User: The target is a BolA family transcriptional regulator from Alphaproteobacteria.

Target sequence: MTKGERKKRIEKILIENFKPEHLNIVDDSKSHSGHMEASSDGETHYNIEIESDAFTGKNRIERERMIYKLLEKEFQTGLHALSLKFRN

Starting binder: NKKKKLKNMSKKEKKKLKKDAKELINDLFKRFKKDVKKIRKEAKNLEETVKKLVEKIPIFGKLADDFKEDGFTNEEIKEIFIEVLKENQ

Modelled complex:
Amino acid sequence: MTKGERKKRIEKILIENFKPEHLNIVDDSKSHSGHMEASSDGETHYNIEIESDAFTGKNRIERERMIYKLLEKEFQTGLHALSLKFRN
Amino acid sequence: NKKKKLKNMSKKEKKKLKKDAKELINDLFKRFKKDVKKIRKEAKNLEETVKKLVEKIPIFGKLADDFKEDGFTNEEIKEIFIEVLKENQ
Repeated sequence: MTKGERKKRIEKILIENFKPEHLNIVDDSKSHSGHMEASSDGETHYNIEIESDAFTGKNRIERERMIYKLLEKEFQTGLHALSLKFRN
Repeated sequence: NKKKKLKNMSKKEKKKLKKDAKELINDLFKRFKKDVKKIRKEAKNLEETVKKLVEKIPIFGKLADDFKEDGFTNEEIKEIFIEVLKENQ
């Protein structure tokens, strides 16, 4: 398994479902594991900034629920947390 | 981001946001069911349960931070988590 595969899966899912005008995904696992990849699992925390017309009329919590639903498999296989910022 | 602050919301709008927050917490309790159950057994009461959830399970710590940015007070956030815990006895 190559590093960054979860990031790529998340990116693909978000692009396909939201067609975002802005999308930035940063692996933030190292700030939560102490030193870099002290955990063998890396790719456990992501900062995501997104802008999409799909979020029009939805509050932040509704938007988070949409994203968490799409990423359920990642949470089942090692994703611990997301920091979501909506630019809309 | 003018729409983040609860200060400028009507009572009806704030009630809806709280309802949505409870639903999100409930969704995540289902996804992290094993971890939540373990903490419920370890904690002495519901307040300690919430404290441990937020401190030990990354998604719930992040969720609490997000609710602060939405304009909920720490006490309101604690109350929301407790309400969901009571509903899922």

Model: Every structure and outcome here comes from computational prediction, with nothing measured in a lab.

User: Does K3→F make this binder a weaker binder of the target?

Model: No, it is predicted to be a stronger one, and becomes the running best. The binder's loop residue K3 has no lasting contact, whereas phenylalanine nestles against the target's R60, R63 and F86. An aromatic ring plausibly suits both the arginines' flat faces and the other ring.

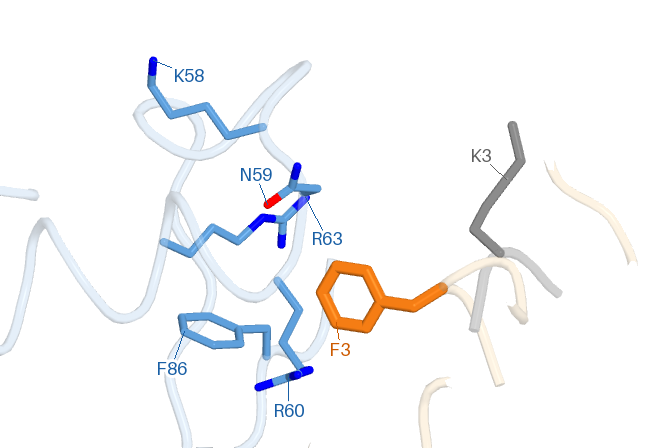
K3→F beside target R60, R63 and F86, with the old side chain gray, the new one orange and target residues blue. Each close-up shows one of several predicted models, with close polar atoms joined by dashes; a bond that most other predictions lack is treated as absent in the text.

User: Were the binder to carry R31→E, F32→Y and I57→V, how would it fare against the running best?

Model: Likely worse. In helix 1, R31 leans on the target's F75, while glutamate sits near the target's E72, which may repel it. The neighboring loop's Y32 improves on phenylalanine's light touch with target F75 and H80, adding a hydrogen bond to the H80 backbone, but the combination still loses. Binder position 57 makes no stable contact either way.

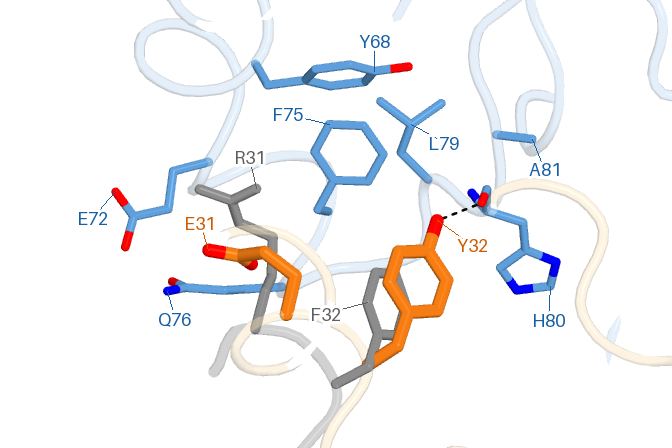
R31→E and F32→Y with target E72, F75 and H80.

User: How do K2→I and L63→K look for binding?

Model: Poor; predicted binding deteriorates. The binder's loop loses K2's contact with target R87, and F3 loses its whole patch. In helix 4, L63 only grazes target Y68, while lysine hydrogen-bonds to it and pairs with target E64, but approaches the positive R60. Those new bonds apparently cannot offset the losses.

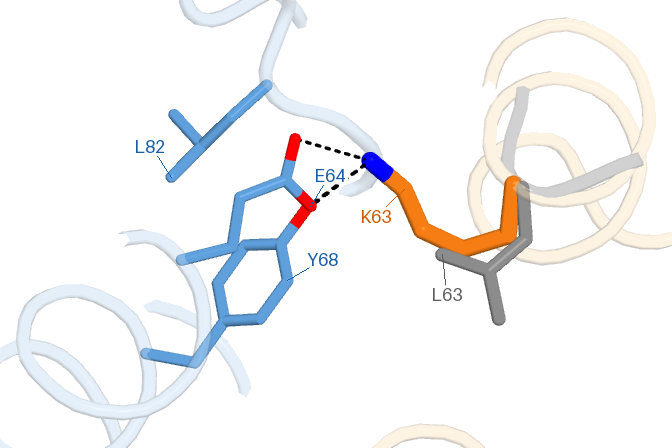
L63→K with target E64, Y68 and L82.

User: Explain briefly how A21→M, E23→I and D70→W change binding.

Model: They severely erode predicted binding, leaving no reliable placement on the target. The binder gives up two salt bridges, E23 to target R65 and D70 to target R60, and methionine may crowd the spot where A21 brushes target I61. Their separate effects are unknown.

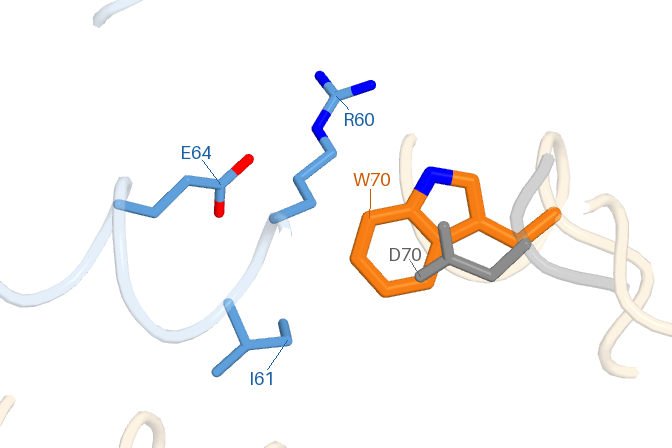
D70→W with target R60, I61 and E64.

User: True or false: compared with the running best, I59→H changes binding very little.

Model: False; predicted binding deteriorates sharply, and the complex becomes uncertain. The binder's I59, in helix 4, rests against the target's Y68 and A81. A flat, polar histidine probably fits poorly where a branched hydrocarbon sits.

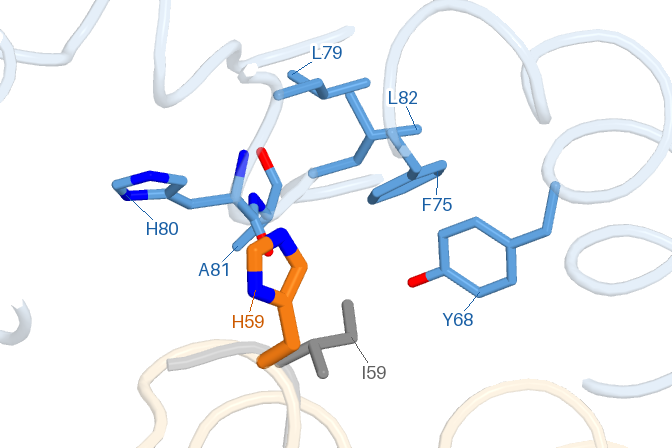
I59→H, laid onto the earlier design's pose, with target Y68, H80 and A81.

User: Do L24→F and L28→Q make this a weaker binder?

Model: No, a stronger one in the prediction, and both carry forward into the running best. In helix 1, F24 keeps leucine's contacts with target I61, R65 and Y68 and also reaches E64. Q28 meets target Y68, which L28 does not consistently touch in the preceding design, and the binder's K62 gains a salt bridge to E64. Fuller coverage of this target helix may explain the gain, though neither change is isolated.

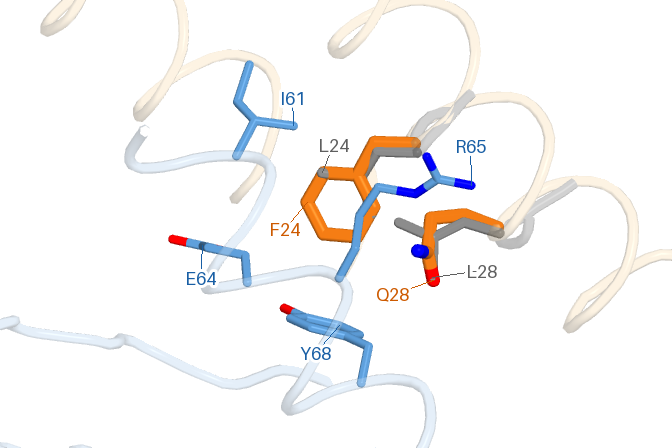
L24→F and L28→Q with target I61, E64, R65 and Y68.

User: With F3→M, K16→E and P58→L, how would the binder fare against the running best?

Model: Likely far worse, with no dependable binding arrangement. The binder loses the ring lying against target R60, R63 and F86, and the helix 4 proline touching target H45 and H80. In helix 1, K16's salt bridge to target E62 is traded for a potentially repulsive acid.

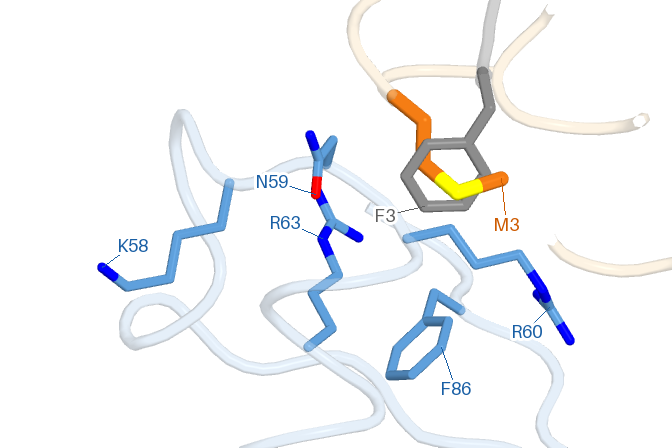
F3→M with target N59, R60, R63 and F86.

User: How do A21→E, E23→Y and F24→L look?

Model: Very poor; the prediction no longer settles on a complex. The binder's E23 cannot keep its salt bridge to target R65 as tyrosine, and position 21 brings a charge beside the hydrophobic target I61. Leucine at 24 is accommodated in earlier designs, so it may not be the main problem.

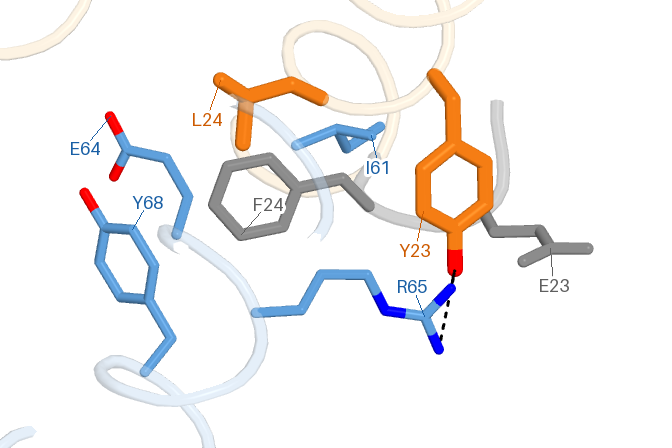
F24→L and E23→Y with target I61, E64, R65 and Y68.

User: What do K16→Q, I59→P and D70→E do to binding?

Model: They greatly erode it in the model. The binder's salt bridges from 16 to target E62 and from 70 to target R60 both vanish, even though 70 stays acidic. P59 still touches target Y68 but loses the backbone hydrogen bond to target H80; proline has no backbone NH to donate. The binder's F3 also loses most of its contacts.

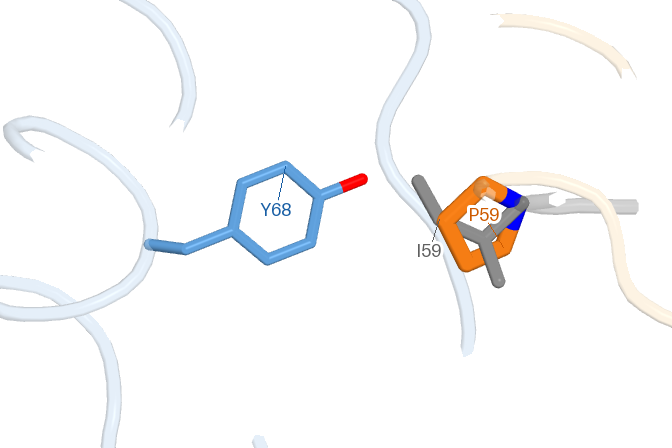
I59→P with target Y68, the old binder laid onto the new pose.

User: True or false: F24→R changes binding very little.

Model: False; predicted binding falls steeply, with no trustworthy docking. The binder's F24 lies among target I61, E64, R65 and Y68. Arginine could in principle pair with E64, but burying its charge beside I61 and R65 probably costs too much.

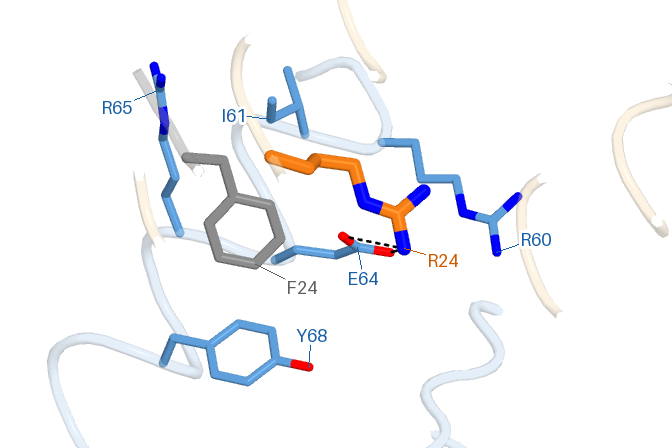
F24→R with target I61, E64, R65 and Y68.

User: Does D66→Y make this a weaker binder?

Model: Yes, much weaker, by prediction. In helix 4, D66 forms a salt bridge with target R60 while sitting near the like-charged E64. Tyrosine touches and hydrogen-bonds to both, and other new contacts appear, but the binder's F3, D20 and P58 lose target F86, I61 and H80, respectively. The bulky ring may shift the binder, though the contacts do not fully explain the drop.

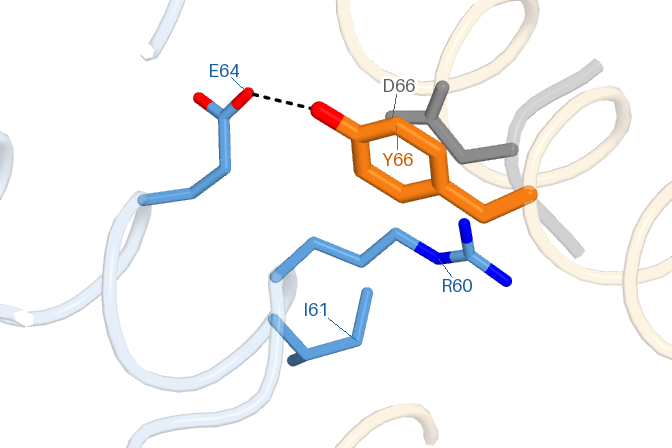
D66→Y with target R60, I61 and E64, the old binder laid onto the new pose.

User: Were the binder to carry D20→F and Q28→M, how would it fare?

Model: Likely far worse than the running best. In helix 1, F20 lies against target N59, I61 and E62 but gives up aspartate's hydrogen bond to N59, and the binder's K16 loses its bridge to E62. M28 retains contact with target Y68. Disruption of the polar contacts is a plausible cause.

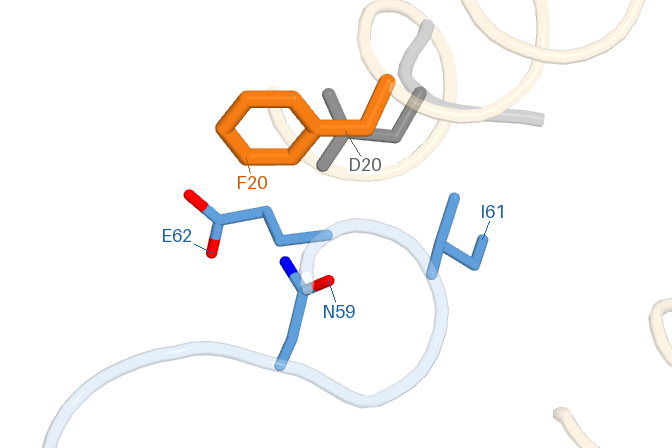
D20→F with target N59, I61 and E62.

User: How do D27→E, K38→R and D66→K look for binding?

Model: Promising: predicted binding improves, and all three join the running best. In helix 1, E27 preserves the salt bridge to target R65, which the binder's D20 now also makes. R38, in helix 2, just brushes target M36. K66 gives up the bridge to target R60 but still lies along it and hydrogen-bonds to the target's L84 backbone. Removing an acid near target E64 may help, but no change can be credited alone.

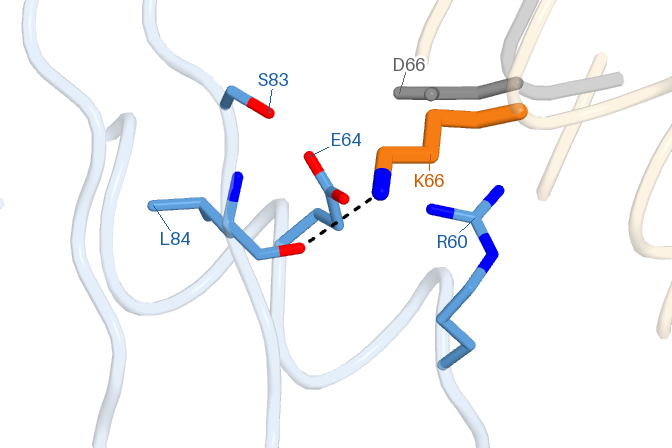
D66→K with target R60, E64, S83 and L84.

User: Explain briefly how F3→L, I59→V and K66→T change binding.

Model: They erode predicted binding. The binder's L3 holds none of the ring's contacts, while V59 still touches target Y68. T66 hydrogen-bonds to target E64 instead of reaching R60 and L84, and the salt bridge to target R60 passes from the binder's D70 to its E69. A looser hold around R60 may be responsible.

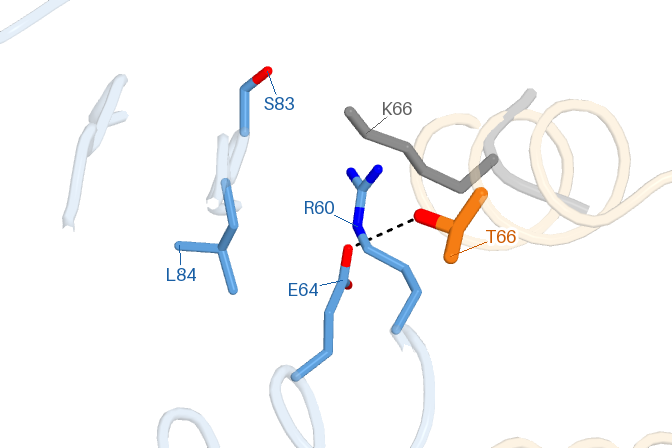
K66→T with target R60, E64, S83 and L84.

User: True or false: F24→Q, Q28→F and D70→W change binding very little.

Model: False; predicted binding deteriorates badly, and the binder's position is unresolved. Position 24 turns polar and position 70 loses its salt bridge to target R60. A ring at 28, where glutamine meets target Y68, evidently does not make up for these changes.

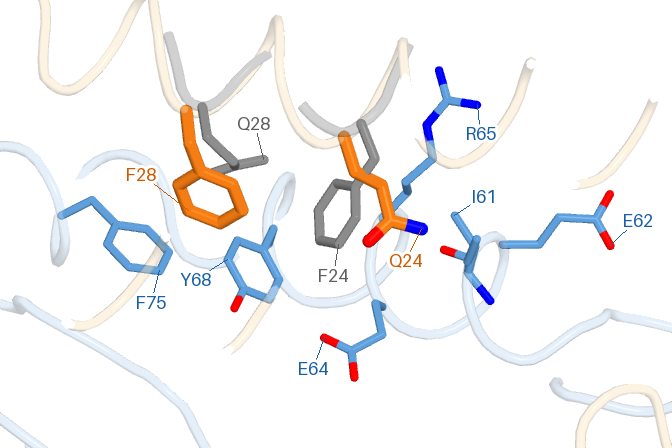
F24→Q and Q28→F, laid onto the earlier design's pose, with target I61, R65 and Y68.

User: Do T49→A and F67→L make this a weaker binder?

Model: Yes, far weaker in the prediction. In helix 4, F67 presses against target I61, which leucine scarcely reaches, and the binder's F3, F24 and K66 each lose a contact. The ring may brace the interface, although position 49 in helix 3, with no regular target contact, could matter through the fold.

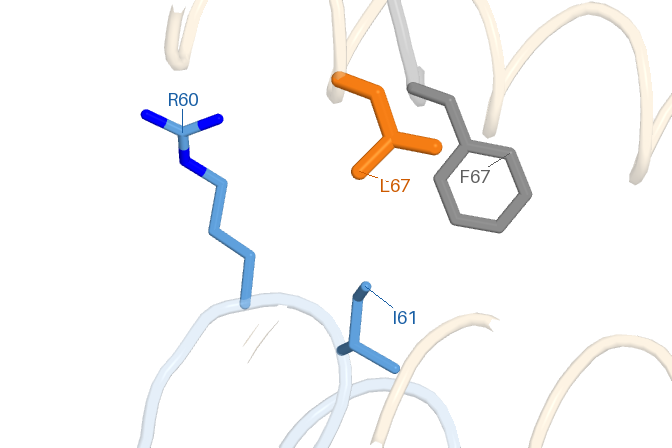
F67→L with target R60 and I61.

User: With K16→P, F24→Y and F32→L, how would the binder fare?

Model: Likely far worse than the running best, with no convincing complex. Proline removes the salt bridge to target E62 and may distort helix 1. Tyrosine adds a hydroxyl to the closely surrounded binder position 24, and the loop loses its ring against target F75. Any of these could contribute.

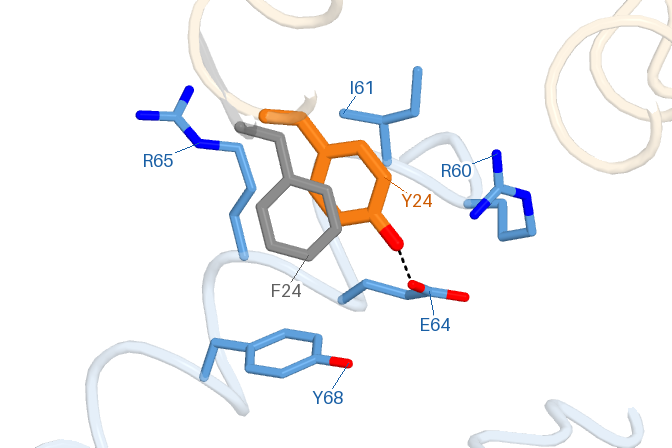
F24→Y with target I61, E64, R65 and Y68.

User: How do F3→K, F24→L and K66→D look?

Model: Very poor; predicted binding drops far, with no clear docking. These restore three starting residues, removing the binder's rings against target F86 and Y68 and its hydrogen bond to target L84. The retained changes apparently cannot sustain the interface without them.

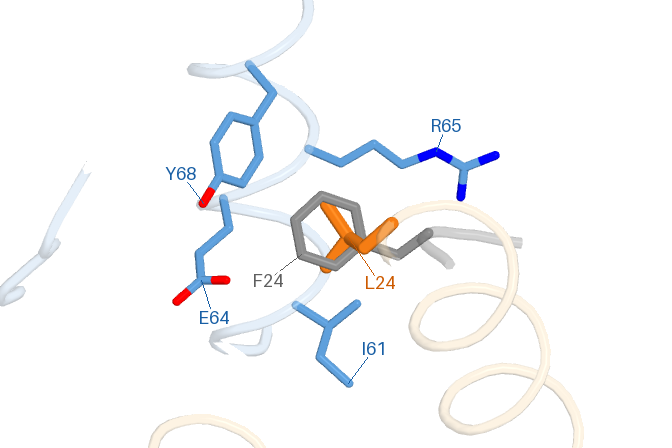
F24→L with target I61, E64, R65 and Y68.

User: Which design is best overall, and what does this target want?

Model: The best carries K3→F, L24→F, D27→E, L28→Q, K38→R and D66→K. It is predicted to bind far better than the start, with a confidently modelled interface.

Final binder: NKFKKLKNMSKKEKKKLKKDAKEFINEQFKRFKKDVKRIRKEAKNLEETVKKLVEKIPIFGKLADKFKEDGFTNEEIKEIFIEVLKENQ

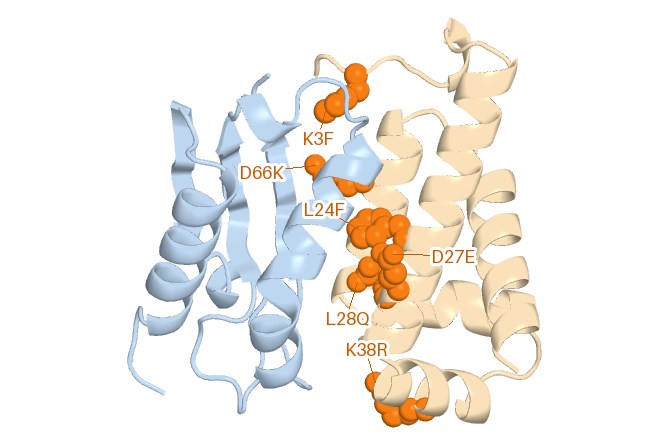
The final complex, target pale blue and binder pale orange, with side chains that differ from the start as orange spheres.

The predictions favor hydrophobic coverage of the target helix bearing I61 and Y68, using the binder's F24, I59 and F67. They also favor a ring at binder position 3 against target R60, R63 and F86, with F32 meeting target F75.

Around this core, they favor complementary charges: binder acids at 20, 23 and 27 for target R65, D70 for target R60, K16 for target E62 and R31 for target E72. The binder's Q28 beside target Y68 and K66 reaching the target's L84 backbone also fit, though their support comes from combined changes.

The clearest things to avoid, each predicted to hurt alone, are arginine at binder position 24, histidine at 59 and tyrosine at 66. Combined variants also argue against shrinking the rings or replacing salt-bridging residues with bulky hydrophobic ones. New contacts can accompany weaker predicted binding when established ones are lost.